Biochemist: A leucine juts from a helix of Cas2, the CRISPR-associated endoribonuclease of Caminibacter mediatlanticus, toward a 91-residue minibinder.

The target is: MMKWLVCFDISDNKKRNKVVEYLEEFGVRVQKSVFEIELNLNNLNKLKKRLNKTIEKYDSIRFYPVNANQIDKIIILGVKIAPFELSGIKFL

The starting binder is: SSAIKRAFEAQFGGEVPDEFVEFFQVAERAYREGDEELMELVSETFAAYYGEEMAKLIARKLGIDPEKYSTPEELARAVLLRLVEKFAPNQ

Here is the predicted structure of the unmutated complex.
């Protein structure tokens, strides 16, 4: 499945919480406004539609692809959470 | 994994991730069913996921001249259709 780093900047608390809820279905919150997600094409399309309906004029959400050959190159300082470690198991 | 994954690894000379196979499978279905909306979606997503430089590299390994395509989505569509042509099972 595709892996994405998702970063968001959302002003309204209720809308931000809804975005967090949607992203939690596919991945793990690794920083306050950053998720690591794993999903197929169909779910990516559905997620993008939900997020687009939720955000407002000056909000932003960015999806950065994380291809398989890049995962071992991620550098983490401070609290260490292995990249994309939980993406595939919590969806039972 | 699948026979398709092994065929891709032979074609590209290295390990091929599972999501690359997924792009092919979705494109094959879209082509077989004449689903232009799905073809646009998979082409757009492929272009975003790999980016321009990786898409051009993939294209060249398939014998596609990337300079003949004016948008990343058009190049991705050409790549995906070439994969379907070369690797999809016949009826």
């Amino acid at each position: 499945m595709m892996k994405w780093l998702v970063c968001f900047d959302i002003s309204d608390n209720k809308k931000r919480n809804k975005v967090v809820e949607y992203l939690e279905e596919f991945g793990v919150r690794v920083q306050k406004s950053v998720f690591e997600i794993e999903l197929n094409l169909n779910n990516l399309n559905k997620l993008k539609k939900r997020l687009n309906k939720t955000i407002e004029k000056y909000d932003s959400i960015r999806f950065y692809p994380v291809n398989a050959n890049q995962i071992d190159k991620i550098i983490i300082l401070g609290v260490k959470i292995a990249p994309f470690e939980l993406s595939g198991i919590k969806f039972l | 994994s699948s026979a398709i994954k092994r065929a891709f690894e032979a074609q590209f000379g290295g390990e091929v991730p599972d999501e690359f196979v997924e792009f092919f499978q979705v494109a094959e279905r879209a082509y077989r069913e004449g689903d232009e909306e799905l073809m646009e979606l998979v082409s757009e997503t492929f272009a975003a996921y790999y980016g321009e430089e990786m898409a051009k590299l993939i294209a060249r390994k398939l014998g596609i001249d990337p300079e003949k395509y004016s948008t990343p989505e058009e190049l991705a569509r050409a790549v995906l259709l070439r994969l379907v042509e070369k690797f999809a099972p016949n009826q």

How do they meet?

Structural biologist: The binder's second and third helices surround that leucine, target Leu41, and reach a neighbouring patch of target Met2, Trp4 and Pro65. Every structure and binding outcome here is computed, with nothing measured. All edits are to the binder.

Biochemist: Take Leu41→Phe with Ala48→Glu. The binder's own Leu41 touches target Leu41 and Asn45, while Ala48 grazes target Trp4 and Pro65. Is this likely to harm binding?

Structural biologist: No, it is predicted to help, and becomes the working design. Phe41 additionally reaches target Leu44, and Glu48 brushes target Lys48 and Pro65. Binder Glu22 and Phe23 now pack against target Leu41, and binder Arg29 hydrogen-bonds to target Asn42. The ring plausibly fills the hydrophobic space better, though the edits aren't separated.

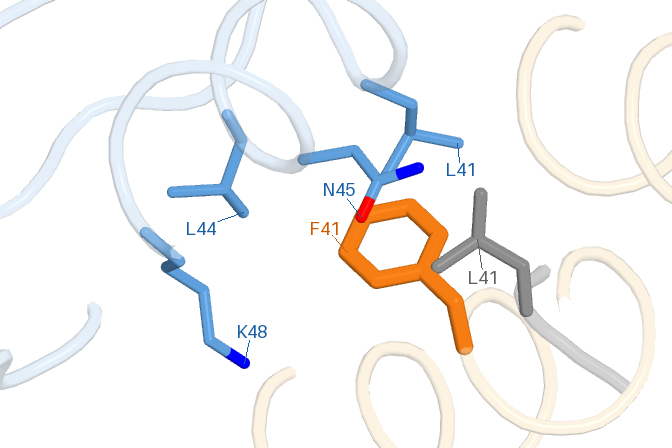
Leu41→Phe beside target Leu41, Leu44, Asn45 and Lys48, with the old side chain gray, the new one orange and target residues blue. Here and below, any dashes link polar atoms that lie close in one sampled model; the text counts only contacts that most of the models share.

Biochemist: Next, Phe23→Trp with Phe41→Val. Both rings touch target Leu41, and Phe23 also meets target Met2. Gain, loss or neutral?

Structural biologist: A large predicted loss, with no reliable placement of the binder. Tryptophan may crowd the interface, or valine may leave a hollow.

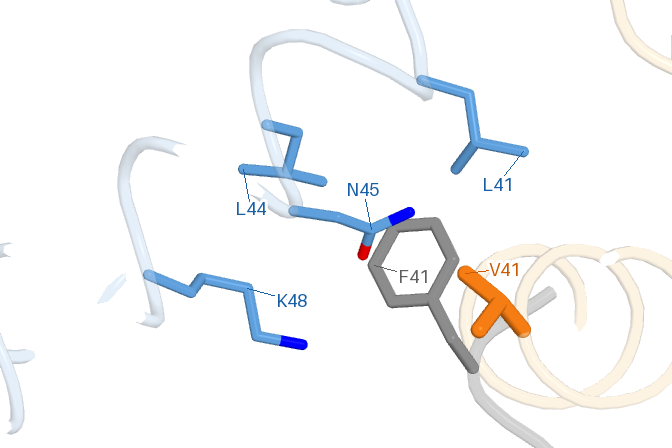
Phe41→Val near target Leu41, Leu44, Asn45 and Lys48.

Biochemist: What would you expect from Glu22→Leu with Arg29→Tyr? Glu22 lies against target Asn40 and hydrogen-bonds to the target Leu41 backbone; Arg29 bonds to target Asn42.

Structural biologist: Expect much weaker binding. The complex no longer forms convincingly, perhaps partly because leucine's side chain cannot make that backbone bond.

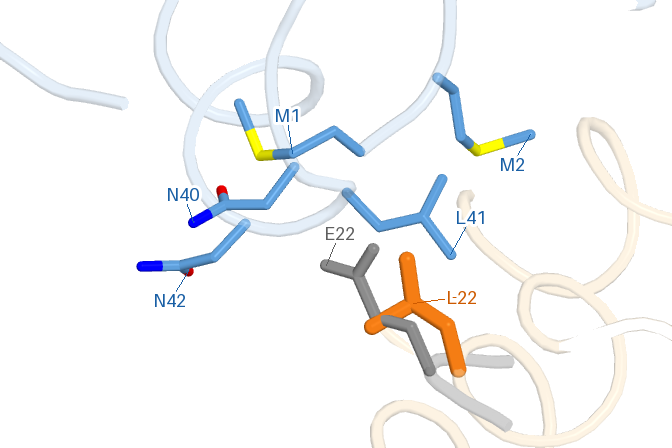
Glu22→Leu near target Asn40, Leu41 and Asn42.

Biochemist: Glu37 forms a salt bridge with target Lys49, and Tyr49 covers target Met2, Trp4 and Pro65. Does Glu37→Leu with Tyr49→Ser retain less affinity than the working design?

Structural biologist: Yes, far less is predicted, and the docking is uncertain. A charge pair and a broad aromatic surface disappear together, so either could be responsible.

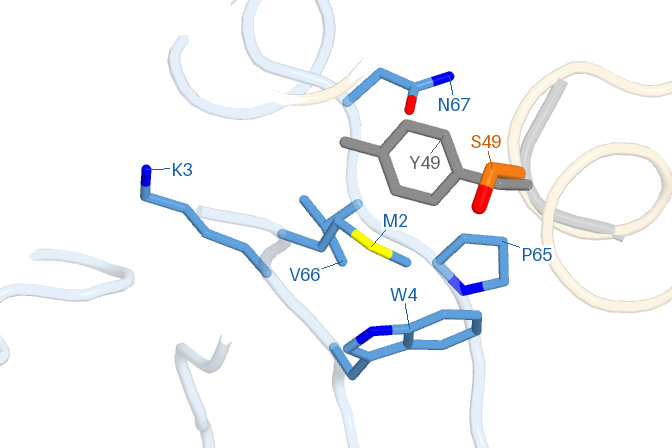
Tyr49→Ser laid onto the earlier design's pose, near target Met2, Trp4 and Pro65.

Biochemist: Now Gln11→Phe, Val26→Tyr and Arg29→Gln. Gln11 has no lasting target contact, Val26 touches target Leu41, and Arg29 bonds to target Asn42. Plainly, help or harm?

Structural biologist: Predicted harm. No dependable arrangement emerges to explain it, though tyrosine may be bulky for valine's place.

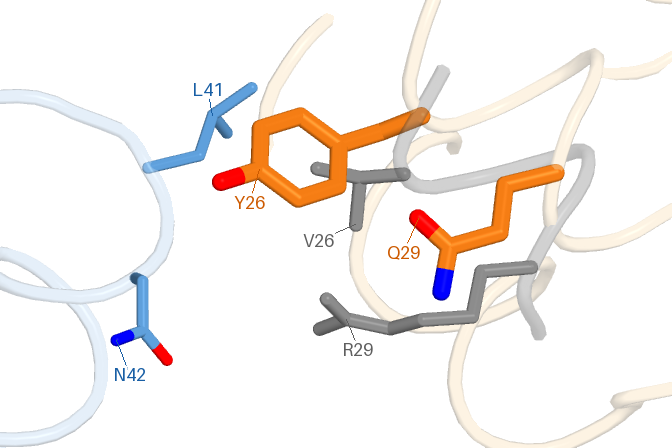
Val26→Tyr and Arg29→Gln near target Leu41 and Asn42.

Biochemist: Is Glu19→Asp with Glu22→Arg likely to be harmful? Glu19 rests on target Met2, and Glu22 bonds to the target Leu41 backbone.

Structural biologist: Yes, likely very harmful, and the binder finds no settled position. Arginine donates hydrogen bonds, so it probably cannot replace a carboxylate accepting one from the backbone.

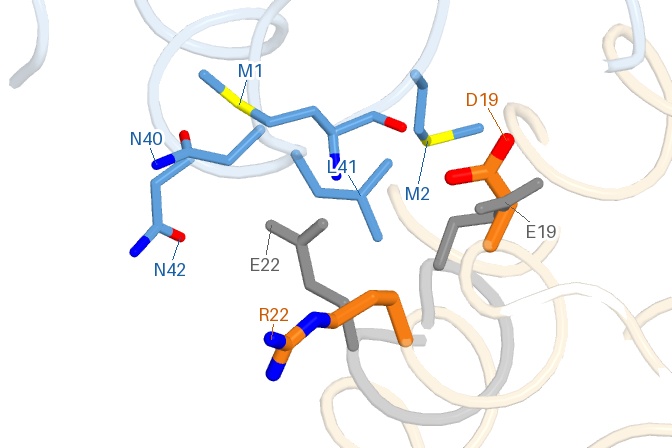
Glu22→Arg and Glu19→Asp near target Met1, Met2, Asn40 and Leu41.

Biochemist: How would you label Glu22→Asp with Leu38→Met? Glu22 meets target Asn40 and Leu41, while Leu38 just grazes target Asn45.

Structural biologist: A predicted gain, and both edits join the working design. Asp22 keeps the backbone bond and packing at target Leu41 but leaves target Asn40; Met38 brushes target Asn42 and Asn45. A shorter acid may hold that bond with less flexibility to lose, though methionine could contribute too.

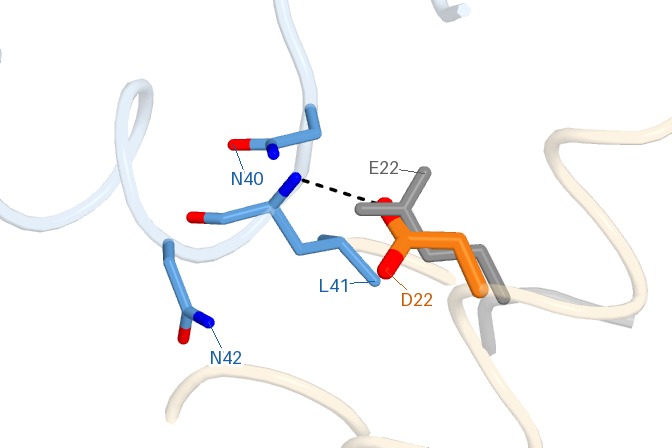
Glu22→Asp beside target Asn40, Leu41 and Asn42.

Biochemist: And your expectation for Phe23→Ile with Phe41→Met? Those are the rings flanking target Leu41.

Structural biologist: Expect far weaker binding, with no trustworthy pose. Both replacements are hydrophobic, which suggests that shape matters at one or both positions.

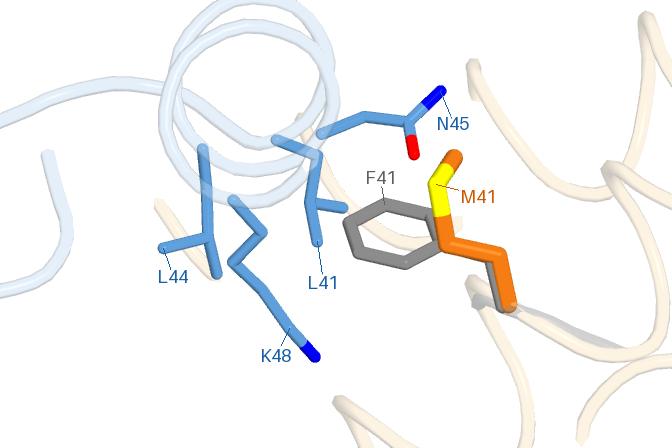
Phe41→Met laid onto the earlier design's pose, near target Leu41, Leu44 and Asn45.

Biochemist: Consider Phe24→Ile, Glu48→Ala and Pro72→Leu. Only Glu48 meets the target, lightly, at Lys48 and Pro65. Does this mutant retain less affinity?

Structural biologist: No, it is predicted to hold more, and all three edits carry forward. Ala48 skims target Trp4 and Pro65, while Ile24 and Leu72 make no lasting target contact. Binder Thr45 gains packing on target Met2, and binder Tyr49 a hydrogen bond to the target Lys3 backbone. Alanine may let the helix settle closer, or the other edits may adjust the fold.

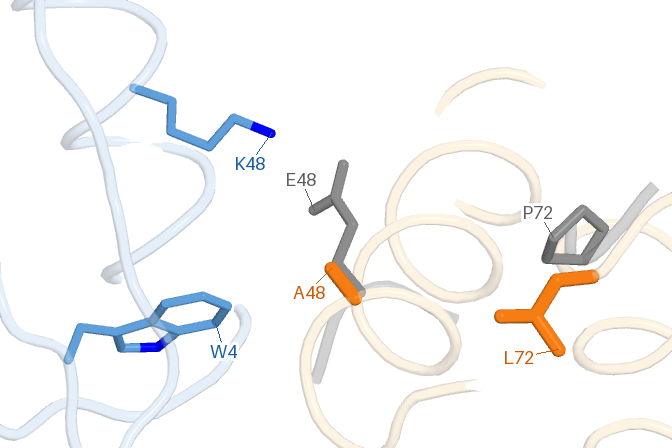
Glu48→Ala and Pro72→Leu, with target Trp4 and Lys48.

Biochemist: Does Asp22→Arg with Tyr49→Lys help or harm? Asp22 bonds to the backbone of target Leu41, and Tyr49 to that of target Lys3 while covering target Met2, Trp4 and Pro65.

Structural biologist: It harms badly in the prediction, leaving the binding mode unresolved. Flexible positive side chains presumably imitate neither a short acid nor a flat ring.

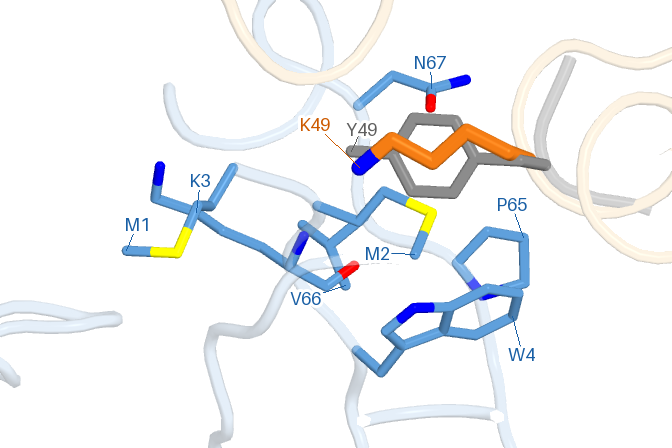
Tyr49→Lys laid onto the earlier design's pose, near target Met2, Lys3, Trp4 and Pro65.

Biochemist: Val26 touches target Leu41, Met38 brushes target Asn42 and Asn45, and Tyr49 spans the patch around target Trp4. Are Val26→Tyr, Met38→Gln and Tyr49→Thr likely to hurt?

Structural biologist: Yes, severely, by prediction. Tyr26 adds packing on target Asn42 and a hydrogen bond to target Asn45, which Gln38 only grazes. But Thr49 keeps just target Met2, and the lost ring coverage probably outweighs the additions.

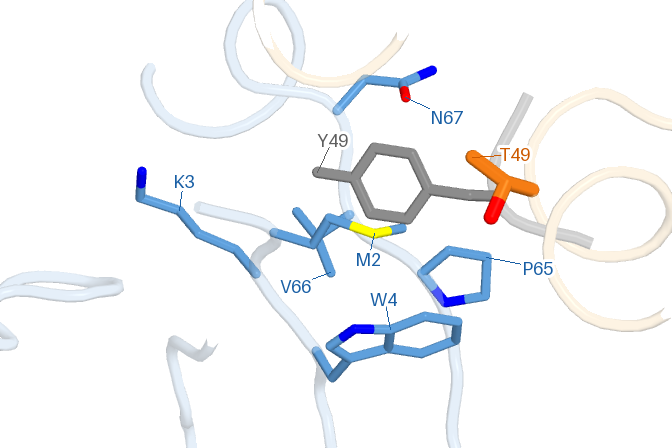
Tyr49→Thr near target Met2, Lys3, Trp4 and Pro65.

Biochemist: Label Asp22→Glu with Tyr49→Phe. Both old side chains hydrogen-bond to target backbone, at Leu41 and Lys3 respectively.

Structural biologist: A predicted loss. Glu22 keeps its bond and regains target Asn40. Phe49 preserves the packing but, lacking a hydroxyl, drops the bond to target Lys3. That may matter, although the longer acid could share the cost.

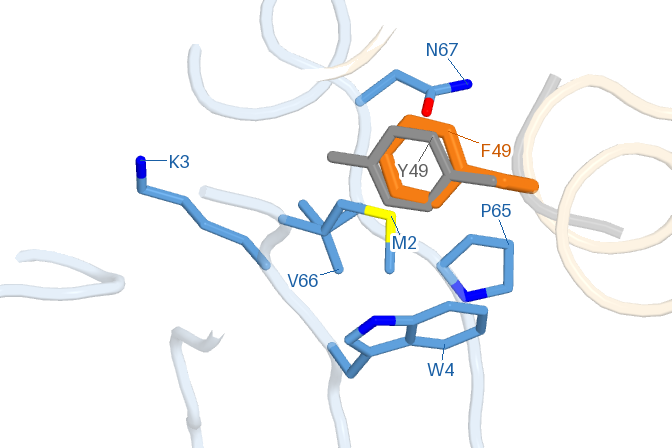
Tyr49→Phe near target Met2, Lys3, Trp4 and Pro65.

Biochemist: What should Glu19→Asp, Val26→Ile and Glu37→Tyr do? The old residues meet target Met1 and Met2, target Leu41, and target Lys49, respectively.

Structural biologist: Expect weaker binding. Yet Asp19 adds backbone hydrogen bonds to both target methionines, Ile26 still touches target Leu41, and Tyr37 bonds to target Asn45 and leans on target Lys49. The salt bridge goes, but the contacts don't clearly explain the decline.

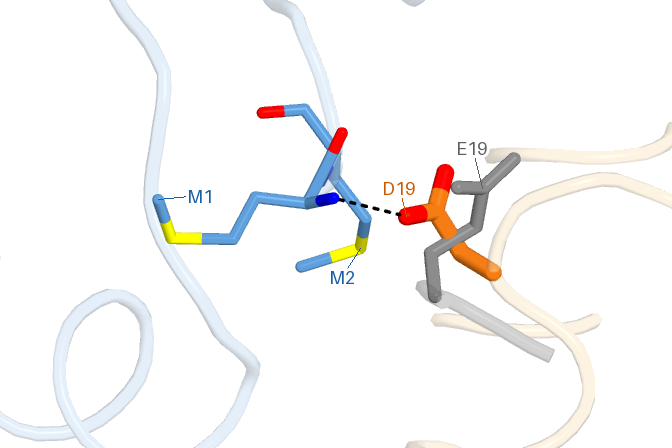
Glu19→Asp beside target Met1 and Met2.

Biochemist: Does Glu19→Asp with Phe41→Leu and Ala48→Val retain less affinity? Glu19 lies on the target's opening methionines, Phe41 on target Leu41, Leu44 and Asn45, and Ala48 skims target Trp4 and Pro65.

Structural biologist: Yes, much less is predicted. Asp19 keeps only target Met2, Val48 presses on target Trp4, and the smaller residue at binder position 41 misses target Leu44. Binder Asp22 also loses hold of target Leu41. A poorer fit may shift the whole binder.

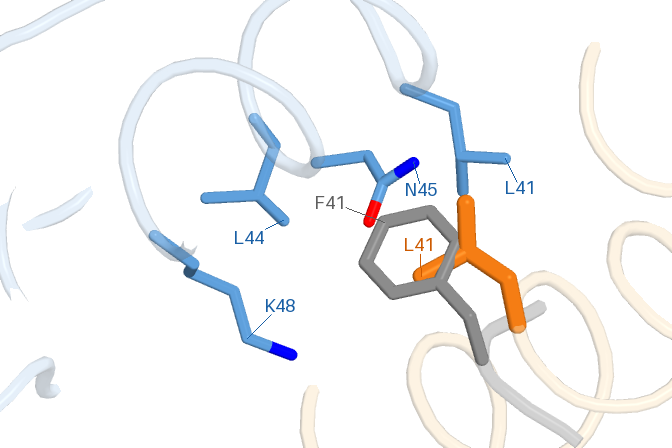
Phe41→Leu near target Leu41, Leu44 and Asn45.

Biochemist: Take Glu37→Gln, Met38→Ile and Phe41→Tyr. Glu37 pairs with target Lys49, Met38 grazes target Asn42 and Asn45, and Phe41 reaches target Leu44. Help or harm?

Structural biologist: Neither, really: predicted binding is about level, and the working design stays. Gln37 loses steady contact and Ile38 brushes target Asn45. Tyr41 leaves target Leu44 but packs on target Leu41 and Asn45, bonding to their backbone. Either those bonds compensate or the salt bridge matters little.

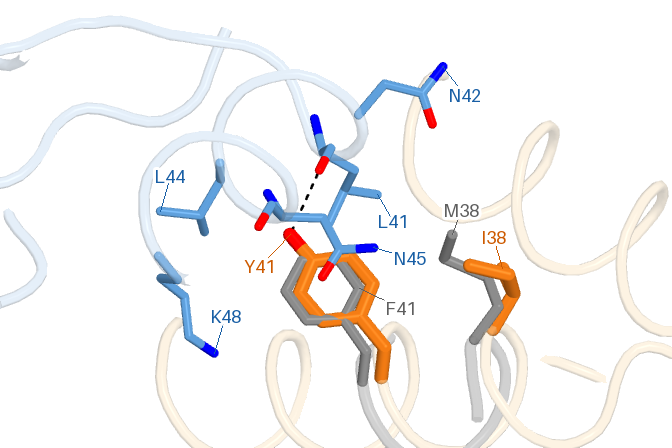
Phe41→Tyr and Met38→Ile near target Leu41, Asn42, Leu44 and Asn45.

Biochemist: Would Asp18→Lys, Val26→Ala and Met38→Phe be harmful? Asp18 grazes target Met1, Val26 sits against target Leu41, and Met38 brushes target Asn42 and Asn45.

Structural biologist: Yes, likely very harmful. Lys18 makes no steady contact, Phe38 only brushes the same asparagines, and Ala26 scarcely reaches target Leu41, which binder Asp22 also releases. The enclosure around that leucine seems to loosen.

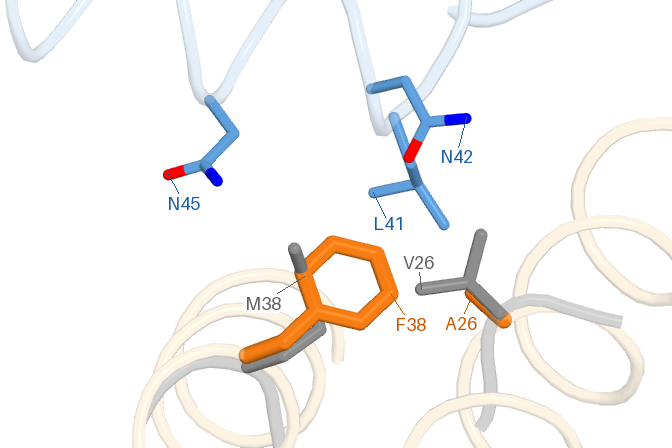
Met38→Phe and Val26→Ala near target Leu41, Asn42 and Asn45.

Biochemist: Glu37→Gln with Tyr49→Ile changes the partner of target Lys49 and the ring over target Met2, Trp4 and Pro65. Gain, loss or neutral?

Structural biologist: A large predicted loss. Gln37 loses the salt bridge, while Ile49 keeps target Met2 and Trp4 but loses target Pro65, Asn67 and the hydrogen bonds. Since Gln37 also appears in the level mutant, isoleucine is the likelier cause.

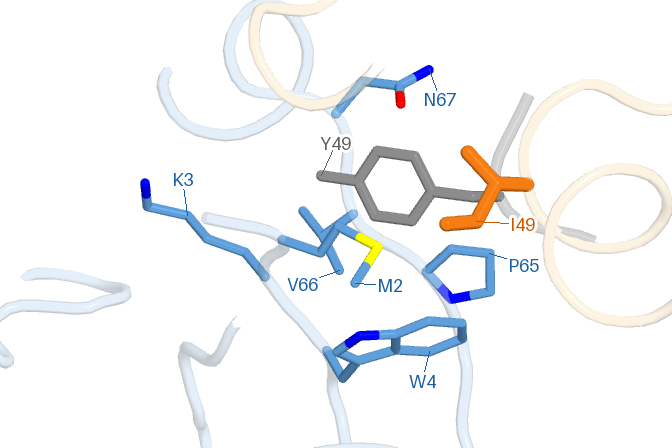
Tyr49→Ile near target Met2, Trp4, Pro65 and Asn67.

Biochemist: What do you expect from Glu19→Ile with Phe41→Val? Glu19 rests on target Met1 and Met2, and Phe41 on target Leu41, Leu44 and Asn45.

Structural biologist: Expect much weaker binding, without a credible docked position. Valine again may be too short to replace the ring, though it never appears alone.

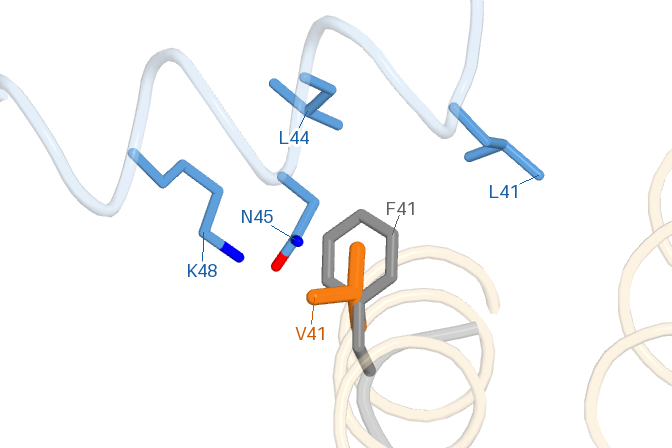
Phe41→Val near target Leu41, Leu44 and Asn45.

Biochemist: Does Glu19→Leu with Met38→Asp retain less affinity? Glu19 touches target Met1 and Met2, and Met38 grazes target Asn42 and Asn45.

Structural biologist: Yes, far less in the model. Leu19 keeps only target Met2. Asp38 gains a hydrogen bond to target Asn45 and a salt bridge to target Lys49, but binder Asp22 leaves target Leu41 and binder Phe23 leaves target Met2. The new polar contacts may pull the binder out of position.

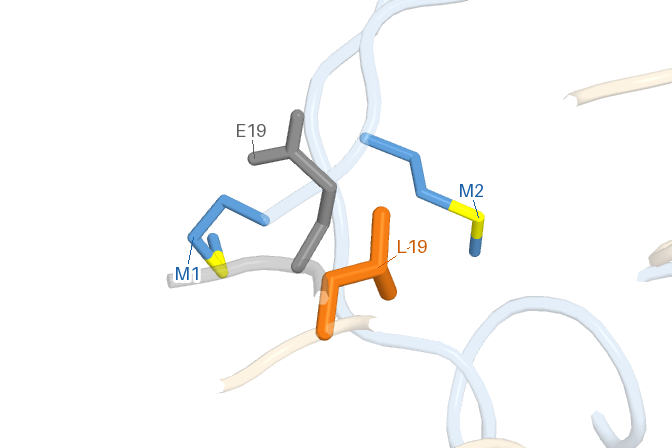
Glu19→Leu beside target Met1 and Met2.

Biochemist: Which design is best overall?

Structural biologist: The working design, carrying Glu22→Asp, Phe24→Ile, Leu38→Met, Leu41→Phe and Pro72→Leu, with Ala48 restored. Its interface is confidently modelled, and it is predicted to bind far better than the start.

Its sequence is: SSAIKRAFEAQFGGEVPDEFVDFIQVAERAYREGDEEMMEFVSETFAAYYGEEMAKLIARKLGIDPEKYSTLEELARAVLLRLVEKFAPNQ

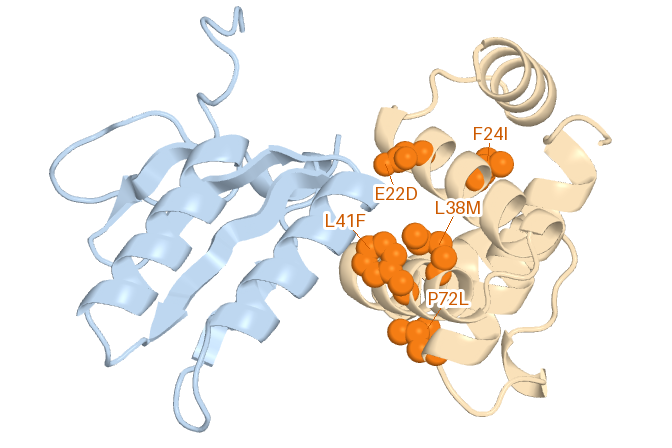
The whole final complex, with the target pale blue, the binder pale orange and side chains that differ from the start as orange spheres.

Biochemist: So what does this target want from a binder?

Structural biologist: The predictions favor enclosing target Leu41 with binder Phe23, Val26, Thr45 and an aromatic ring at 41, while a short acid at 22 bonds to its backbone. They favor tyrosine at binder 49, its ring covering target Met2, Trp4 and Pro65 and its hydroxyl reaching the target Lys3 backbone. Binder Glu19 suits the target's opening methionines, and alanine suffices at 48. Binder Glu37's salt bridge appears more negotiable.

They disfavor non-aromatic residues at binder 41 and 49, arginine or leucine at 22, and new polar contacts that cost the hold on target Leu41. Because every mutant combines edits, these preferences remain inferences.